User: The target is the high-potential iron-sulfur protein from Pseudomonadota: MDSTPPPSTDSAVQDSSPAPSAESAAPAAPAKVSQASVQYQIQPKGEQKCGNCVNFIAESNTCKVVDGQISPEGWCTLWAQKA

The starting design is a 94-residue minibinder: SARRLLKRILSLMFENMNDDEDSRSIFVAYMMLILKNPELEEVVLESMPEDIREEFLEAREITLNTPITQKNMKEFYKLYKPLYLKIAKHFFNN

The predicted pose of the binder on its target:
């Protein structure tokens, strides 16, 4: 008999819903730029971090200009000092 | 492509020209995205006529040498909004 038990073990990983990180923007917010396009990183850059950035929205851990969830300890190239 | 990304960023800058605090901050952030992305800068420089290109280069030097903060955000927005409007109009109308 020719069929090995599961010829498609890798397909189950793809169908089981990979981490869908974009659904956190359920309100139809205007399009923003991707985290990759601004070199978002989860760690700060020196004293610069999302938590002290003018564009950070602390109530939702989001950014006015970058898509997705944003860590207050993260950073991106668009960082601008809040006050 | 860099050209398509630039078109998208310029469109987003147009949507955020309402002259309120959030719109100014968003506008300036997209300006910085262009200035910190060499591929996008190259498209601007290749696409613009000489007068706009010279104005862009001058604005770029000032912007990259001046820390942008919440306190000077309004000044940057007012100073460079006309330039980026010219860039967008030229890019989309040509």
């Amino acid at each position: 008999m020719d069929s090995t038990p599961p010829p498609s073990t890798d397909s189950a990983v793809q169908d089981s819903s990979p981490a869908p990180s974009a659904e956190s923007a359920a309100p139809a917010a205007p399009a923003k730029v991707s985290q990759a396009s601004v070199q978002y990183q989860i760690q700060p850059k020196g004293e610069q971090k999302c938590g002290n950035c003018v564009n950070f929205i602390a109530e939702s851990n989001t950014c006015k200009v970058v898509d997705g969830q944003i860590s207050p300890e993260g950073w991106c190239t668009l960082w601008a000092q809040k006050a | 492509s860099a050209r398509r990304l630039l078109k998208r960023i310029l469109s987003l800058m147009f949507e955020n020209m309402n002259d309120d605090e959030d719109s100014r901050s968003i506008f300036v952030a997209y300006m910085m995205l262009i200035l910190k992305n060499p591929e996008l800068e190259e498209v601007v420089l290749e696409s613009m006529p000489e007068d706009i290109r010279e104005e862009f280069l001058e604005a770029r030097e000032i912007t990259l040498n001046t820390p942008i903060t919440q306190k000077n955000m309004k000044e940057f927005y007012k100073l460079y909004k006309p330039l980026y409007l010219k860039i967008a109009k030229h890019f989309f109308n040509n």

How does it sit on the target?

Expert: Mostly through its second helix, where Ile26, Ala29, Tyr30 and Leu33 cover the target's Val33, Lys64, Val65 and Leu78. Around them, binder Asp22 forms a salt bridge with target Lys64, while Ser25 and Lys36 hydrogen-bond to the target's Asn55 and Thr77 backbone, respectively. Binder Arg8 reaches the backbone of target Lys32, and Thr69, Gln70 and Met73 meet target Val54 and Gln81 through Ala83. All structures and changes in binding here are computed, not measured.

User: What happens with asparagine in place of Arg8, valine in place of Leu12, serine in place of Ile26 and lysine in place of Leu33?

Expert: The predicted effect is negative, and no reliable binding arrangement emerges. Ile26 and Leu33 cover largely nonpolar target surface, which probably suits serine and lysine poorly, but this step isolates no single edit.

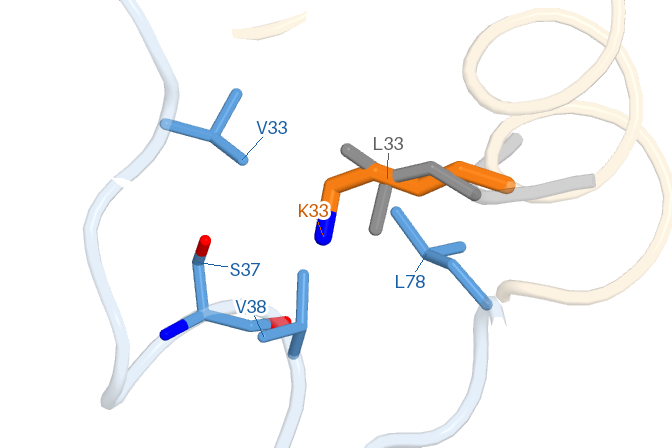
Lysine in place of Leu33 is overlaid on the earlier pose, old side chain gray and new orange, with target Val33, Ser37, Val38 and Leu78 blue. Dashes in these pictures mark polar contacts in a single prediction; the text follows the consensus of the predictions, so the two can differ.

User: And histidine in place of Pro67?

Expert: The prediction is essentially unchanged. This loop proline has no lasting contact, and histidine only grazes target Gln48, Trp79 and Gln81. Proline stays.

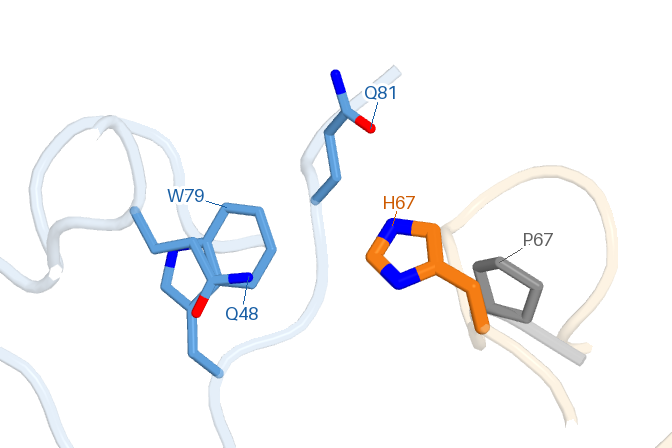
Histidine in place of Pro67 appears with target Gln48, Trp79 and Gln81.

User: What about isoleucine in place of Leu33?

Expert: It underperforms in silico. Isoleucine still meets target Val33 and Leu78 and adds Val38. However, binder Lys36 loses its hydrogen bond, and Tyr30 leaves target Val33 while gaining a bond to the target's Ala31 backbone. Branching so close to the helix backbone may unsettle these neighbours.

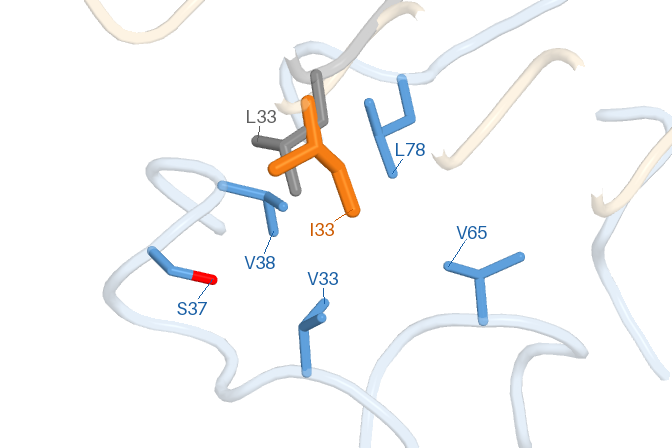
Isoleucine in place of Leu33 is shown with target Val33, Ser37, Val38, Val65 and Leu78.

User: How does serine in place of Lys71 fare?

Expert: It is about level by the score. The loop lysine only brushes target Ala83, so little seems lost when serine drops that contact. The edit is not kept.

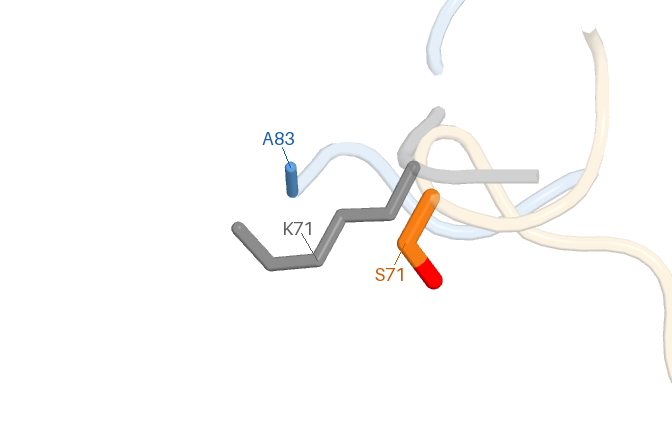
Serine in place of Lys71 is drawn with target Ala83.

User: Arginine in place of Leu12, with glutamate in place of Asp22?

Expert: The pair comes out behind in the prediction, with no dependable placement on the target. Leu12, on the first helix, lies at the edge of target Ala31 and Val33, where a long charged chain may fit badly. Glutamate keeps the charge of Asp22, but its length could disturb the bridge to target Lys64. Either edit might be responsible.

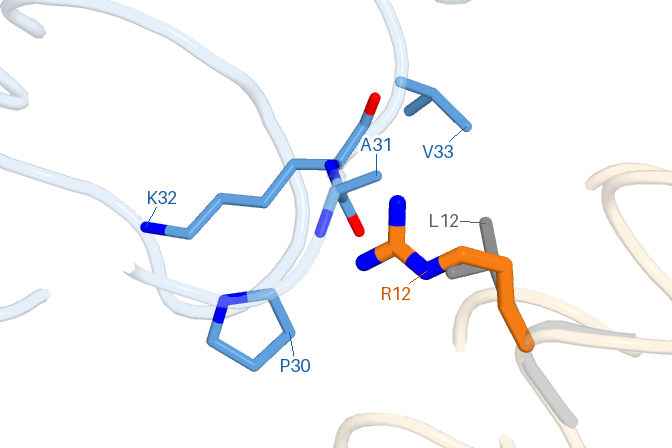
Arginine in place of Leu12 is overlaid on the earlier pose, with target Pro30, Ala31, Lys32 and Val33.

User: What about tyrosine in place of Leu33?

Expert: This is expected to be a much stronger binder, and it becomes the working design. Tyrosine keeps the contacts with target Val33 and Leu78, extends to Ser37 and Val38, and hydrogen-bonds to Ser37. Binder Tyr30 also gains a bond to the backbone of target Val65. The site appears to suit a large ring with a polar tip, which can span the nonpolar patch and reach the serine beyond.

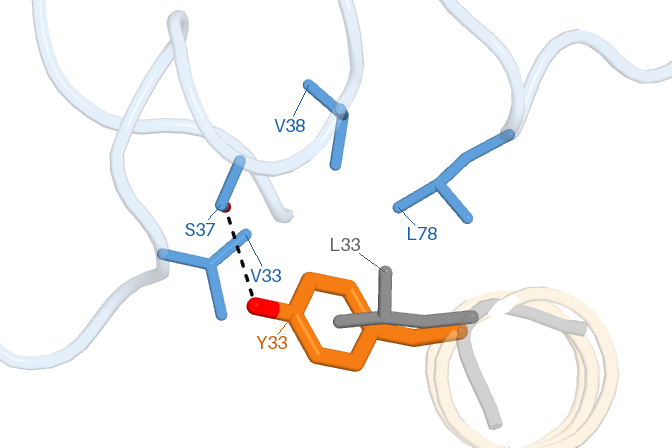
Tyrosine in place of Leu33 appears with target Val33, Ser37, Val38 and Leu78.

User: What follows from lysine in place of Arg8, glycine in place of Ala29, leucine in place of Met32 and phenylalanine in place of Tyr33?

Expert: The variant is inferior to the working design by the score. Phenylalanine preserves the ring's packing but lacks the hydroxyl for target Ser37. Glycine gives up target Val65 and may loosen the helix. Lysine bonds to the backbone of target Pro30 and Lys32, and leucine, like methionine, only skims target Leu78. The missing hydroxyl and methyl are plausible causes, though neither is isolated.

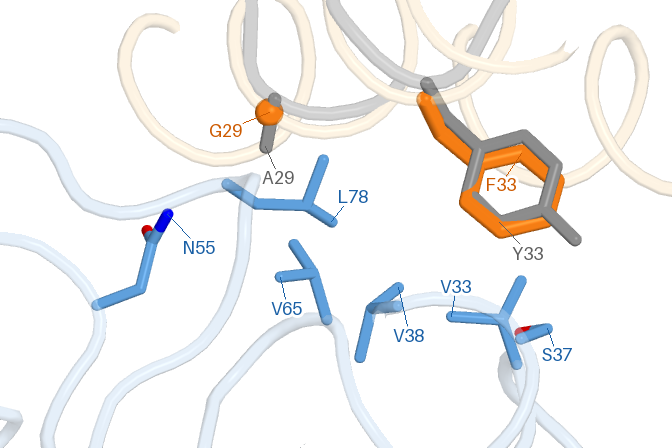
Phenylalanine in place of Tyr33 and glycine in place of Ala29 are shown with target Val33, Ser37, Val38, Asn55, Val65 and Leu78.

User: And glutamate in place of Gln70?

Expert: The predicted effect is neutral, so glutamine stays. Both residues bond to the backbone of target Gln81 and Ala83 and rest against Lys82; glutamate adds packing on target Val54 and Ala83 without evident benefit. The Gln81 bond uses the binder loop's own backbone, which may explain the tolerance.

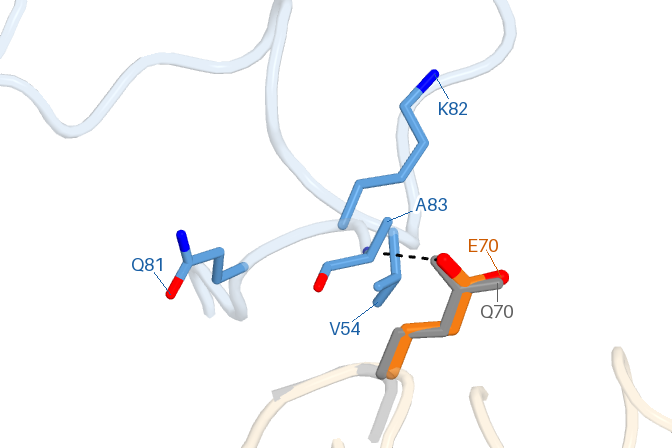
Glutamate in place of Gln70 is drawn with target Val54, Gln81, Lys82 and Ala83.

User: Lysine in place of Arg8, with methionine in place of Ile26?

Expert: Together they underperform in silico. Methionine still covers target Lys64 and Val65, but the new lysine loses the bond to target Lys32. Binder Tyr30 also loses its packing on target Val33 and its bond to Val65. Flexible methionine may support that neighbouring ring less well than isoleucine does.

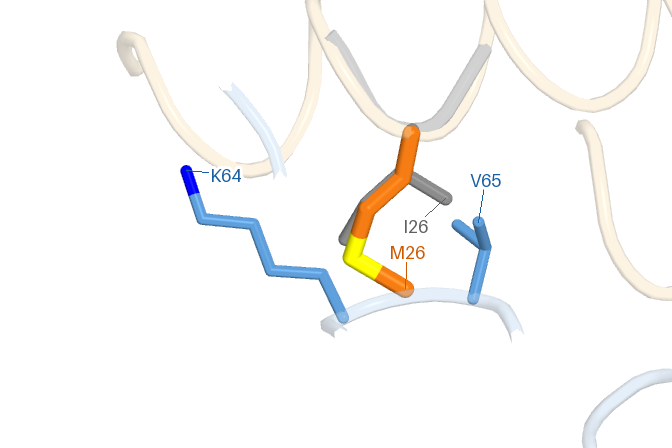
Methionine in place of Ile26 appears with target Lys64 and Val65.

User: What about valine in place of both Ile26 and Ala29?

Expert: A weaker binder is expected. Both positions keep their partners, and binder Leu12, Ser25 and Met32 gain packing. Yet Arg8 and Ser25 lose their hydrogen bonds, and Tyr33 comes off target Val33. Shifting bulk along the helix may change how it seats, at the cost of polar contacts that need precise geometry.

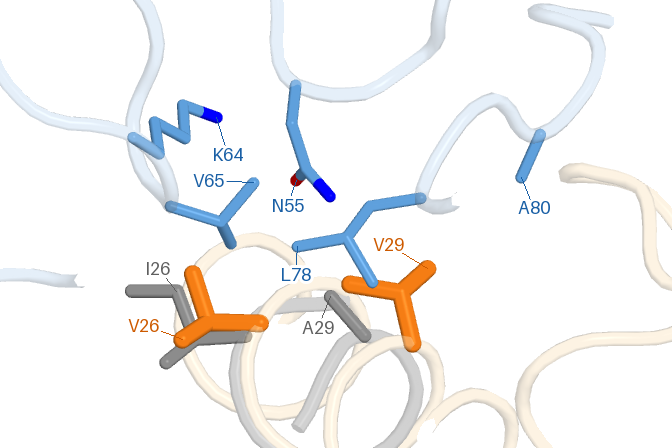
Valines in place of Ile26 and Ala29 are shown with target Asn55, Lys64, Val65, Leu78 and Ala80.

User: How about valine in place of Asp22, arginine in place of Ser25, phenylalanine in place of Tyr30 and threonine in place of Lys36?

Expert: This step comes out far behind in the prediction and yields no trustworthy complex. The original side chains make polar links along the second helix to target Lys64, Asn55 and the backbone of Val65 and Thr77. Replacing them all probably removes much of what aligns the helix, though each edit's share is unknown.

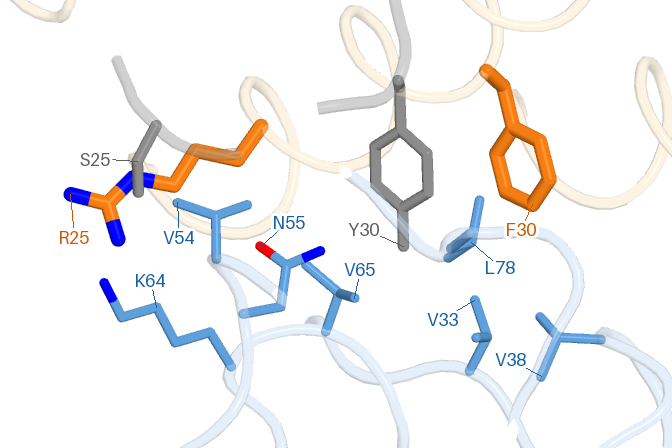
Phenylalanine in place of Tyr30 and arginine in place of Ser25 appear with target Val33, Val38, Val54, Asn55, Lys64, Val65 and Leu78.

User: And lysine in place of Arg8 alone?

Expert: It roughly ties by the score, and arginine stays. Either side chain can donate a hydrogen bond to the backbone of target Lys32. This suggests that the earlier setbacks involving this edit arise from the accompanying edits or from the combinations.

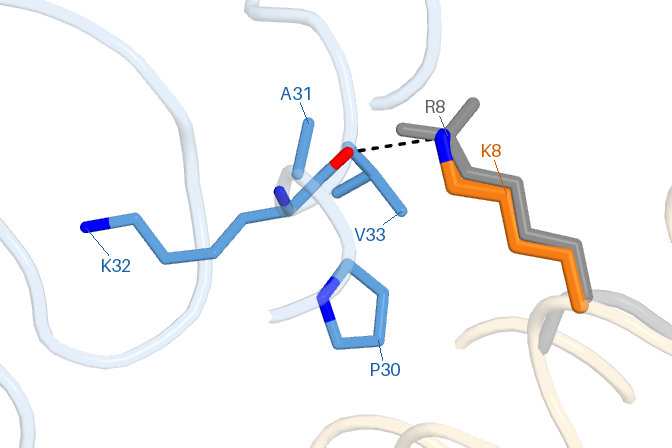
Lysine in place of Arg8 is drawn with target Pro30, Ala31, Lys32 and Val33.

User: Arginine in place of Met32, with histidine in place of Pro67?

Expert: The pair outperforms the working design in silico, and both edits carry forward. Where methionine hardly reaches target Leu78, arginine lies against it and hydrogen-bonds to the backbone of target Thr77, Leu78 and Trp79, although binder Lys36 loses its own Thr77 bond. Histidine only grazes target Trp79 and Gln81 and is neutral alone in the starting design. Arginine is thus the likelier contributor, its several donors being well suited to backbone carbonyls.

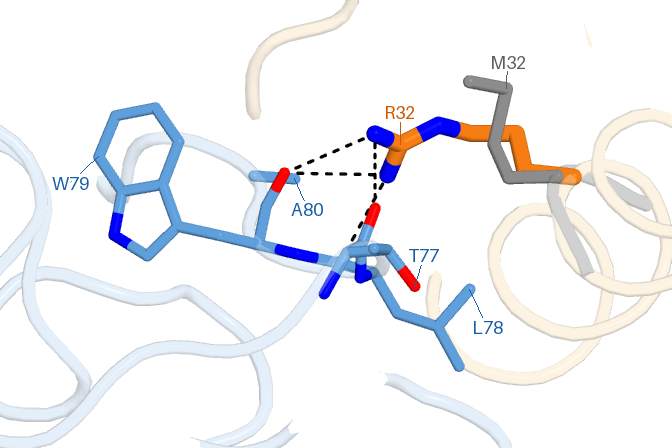
Arginine in place of Met32 appears with target Thr77, Leu78, Trp79 and Ala80.

User: What about arginine in place of both Ser11 and Glu58, tyrosine in place of Glu61 and serine in place of Thr69?

Expert: The result is superior by the score and becomes the working design. Position 11 on the first helix and positions 58 and 61 on the fourth make no persistent target contact before or after. In the loop, serine rests on target Gln81 as threonine does. The contacts do not explain this gain.

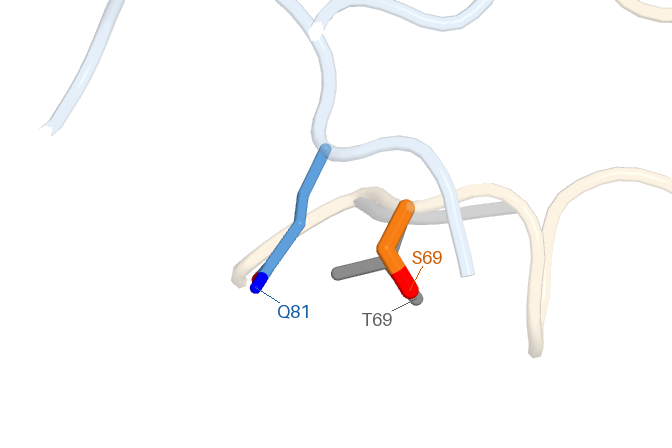
Serine in place of Thr69 is shown with target Gln81.

User: Methionine in place of Arg8, isoleucine in place of Leu12, alanine in place of Ser25 and glutamine in place of His67?

Expert: The predicted effect is strongly negative, and the binder's position becomes uncertain. In the working design, Arg8 bonds to the backbone of target Ala31 and Lys32, Ser25 to target Asn55, and His67 now to target Gln81, while Leu12 makes only glancing contact. Methionine and alanine side chains cannot donate such bonds, which may account for part of the loss.

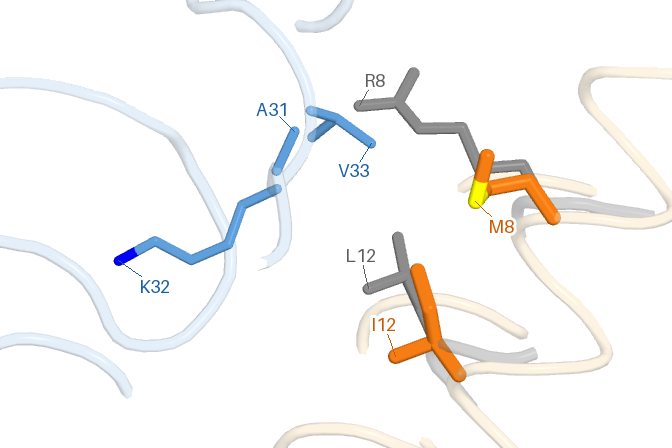
Methionine in place of Arg8 and isoleucine in place of Leu12 are overlaid on the earlier pose, with target Ala31, Lys32 and Val33.

User: And alanine in place of Ile9, glutamine in place of Leu12, asparagine in place of Asp22 and glutamate in place of Lys71?

Expert: This variant comes out behind in the prediction. Glutamine settles against target Ala31, but alanine loses a faint contact with target Val33, glutamate leaves target Ala83, and asparagine reduces the salt bridge with target Lys64 to a hydrogen bond. Binder Lys36 regains target Thr77, yet Arg8, Tyr30 and Tyr33 lose their bonds to target Lys32, Val65 and Ser37. These scattered losses probably outweigh the gains.

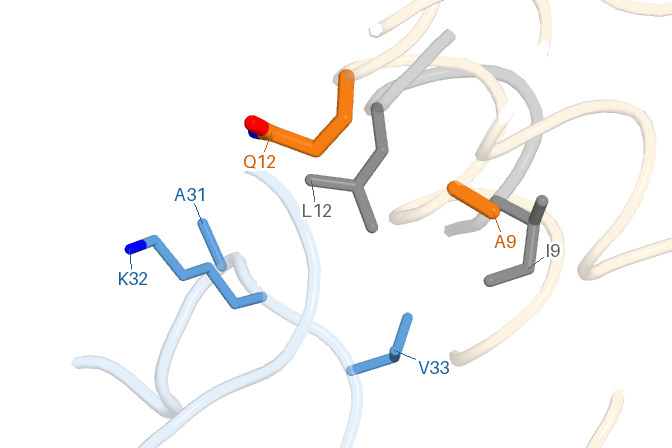
Glutamine in place of Leu12 and alanine in place of Ile9 appear with target Ala31, Lys32 and Val33.

User: Which design is best overall?

Expert: The working design carrying Arg11, Arg32, Tyr33, Arg58, Tyr61, His67 and Ser69. Its interface is confidently modelled, and it is expected to be a far stronger binder than the start: SARRLLKRILRLMFENMNDDEDSRSIFVAYMRYILKNPELEEVVLESMPEDIREEFLRARYITLNTHISQKNMKEFYKLYKPLYLKIAKHFFNN

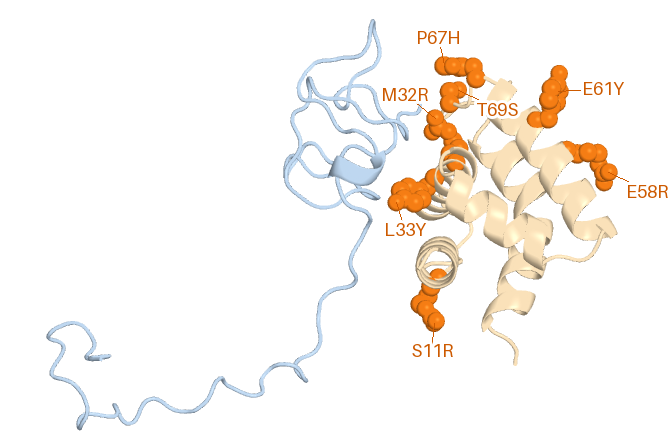
The whole complex shows the target pale blue and the binder pale orange, with side chains that differ from the start as orange spheres.

User: What does this target want from a binder?

Expert: The predictions favor a helix that covers target Val33, Val65 and Leu78 and hydrogen-bonds around that patch. The clearest preference is tyrosine at binder position 33, reaching target Ser37, with arginine at 32 probably helping through the backbone of target Thr77 to Trp79. On evidence from combined edits, they also favor keeping binder Ile26, small Ala29 and Tyr30 for packing, Asp22 for target Lys64, and Ser25 for target Asn55.

At the flanks, they favor a donor such as arginine or lysine at binder position 8, and accept glutamine or glutamate at 70, whose backbone pairs with target Gln81. They disfavor isoleucine at binder position 33, and combinations that resize positions 26 and 29, put serine and lysine on the nonpolar patch, or strip away the polar links around it.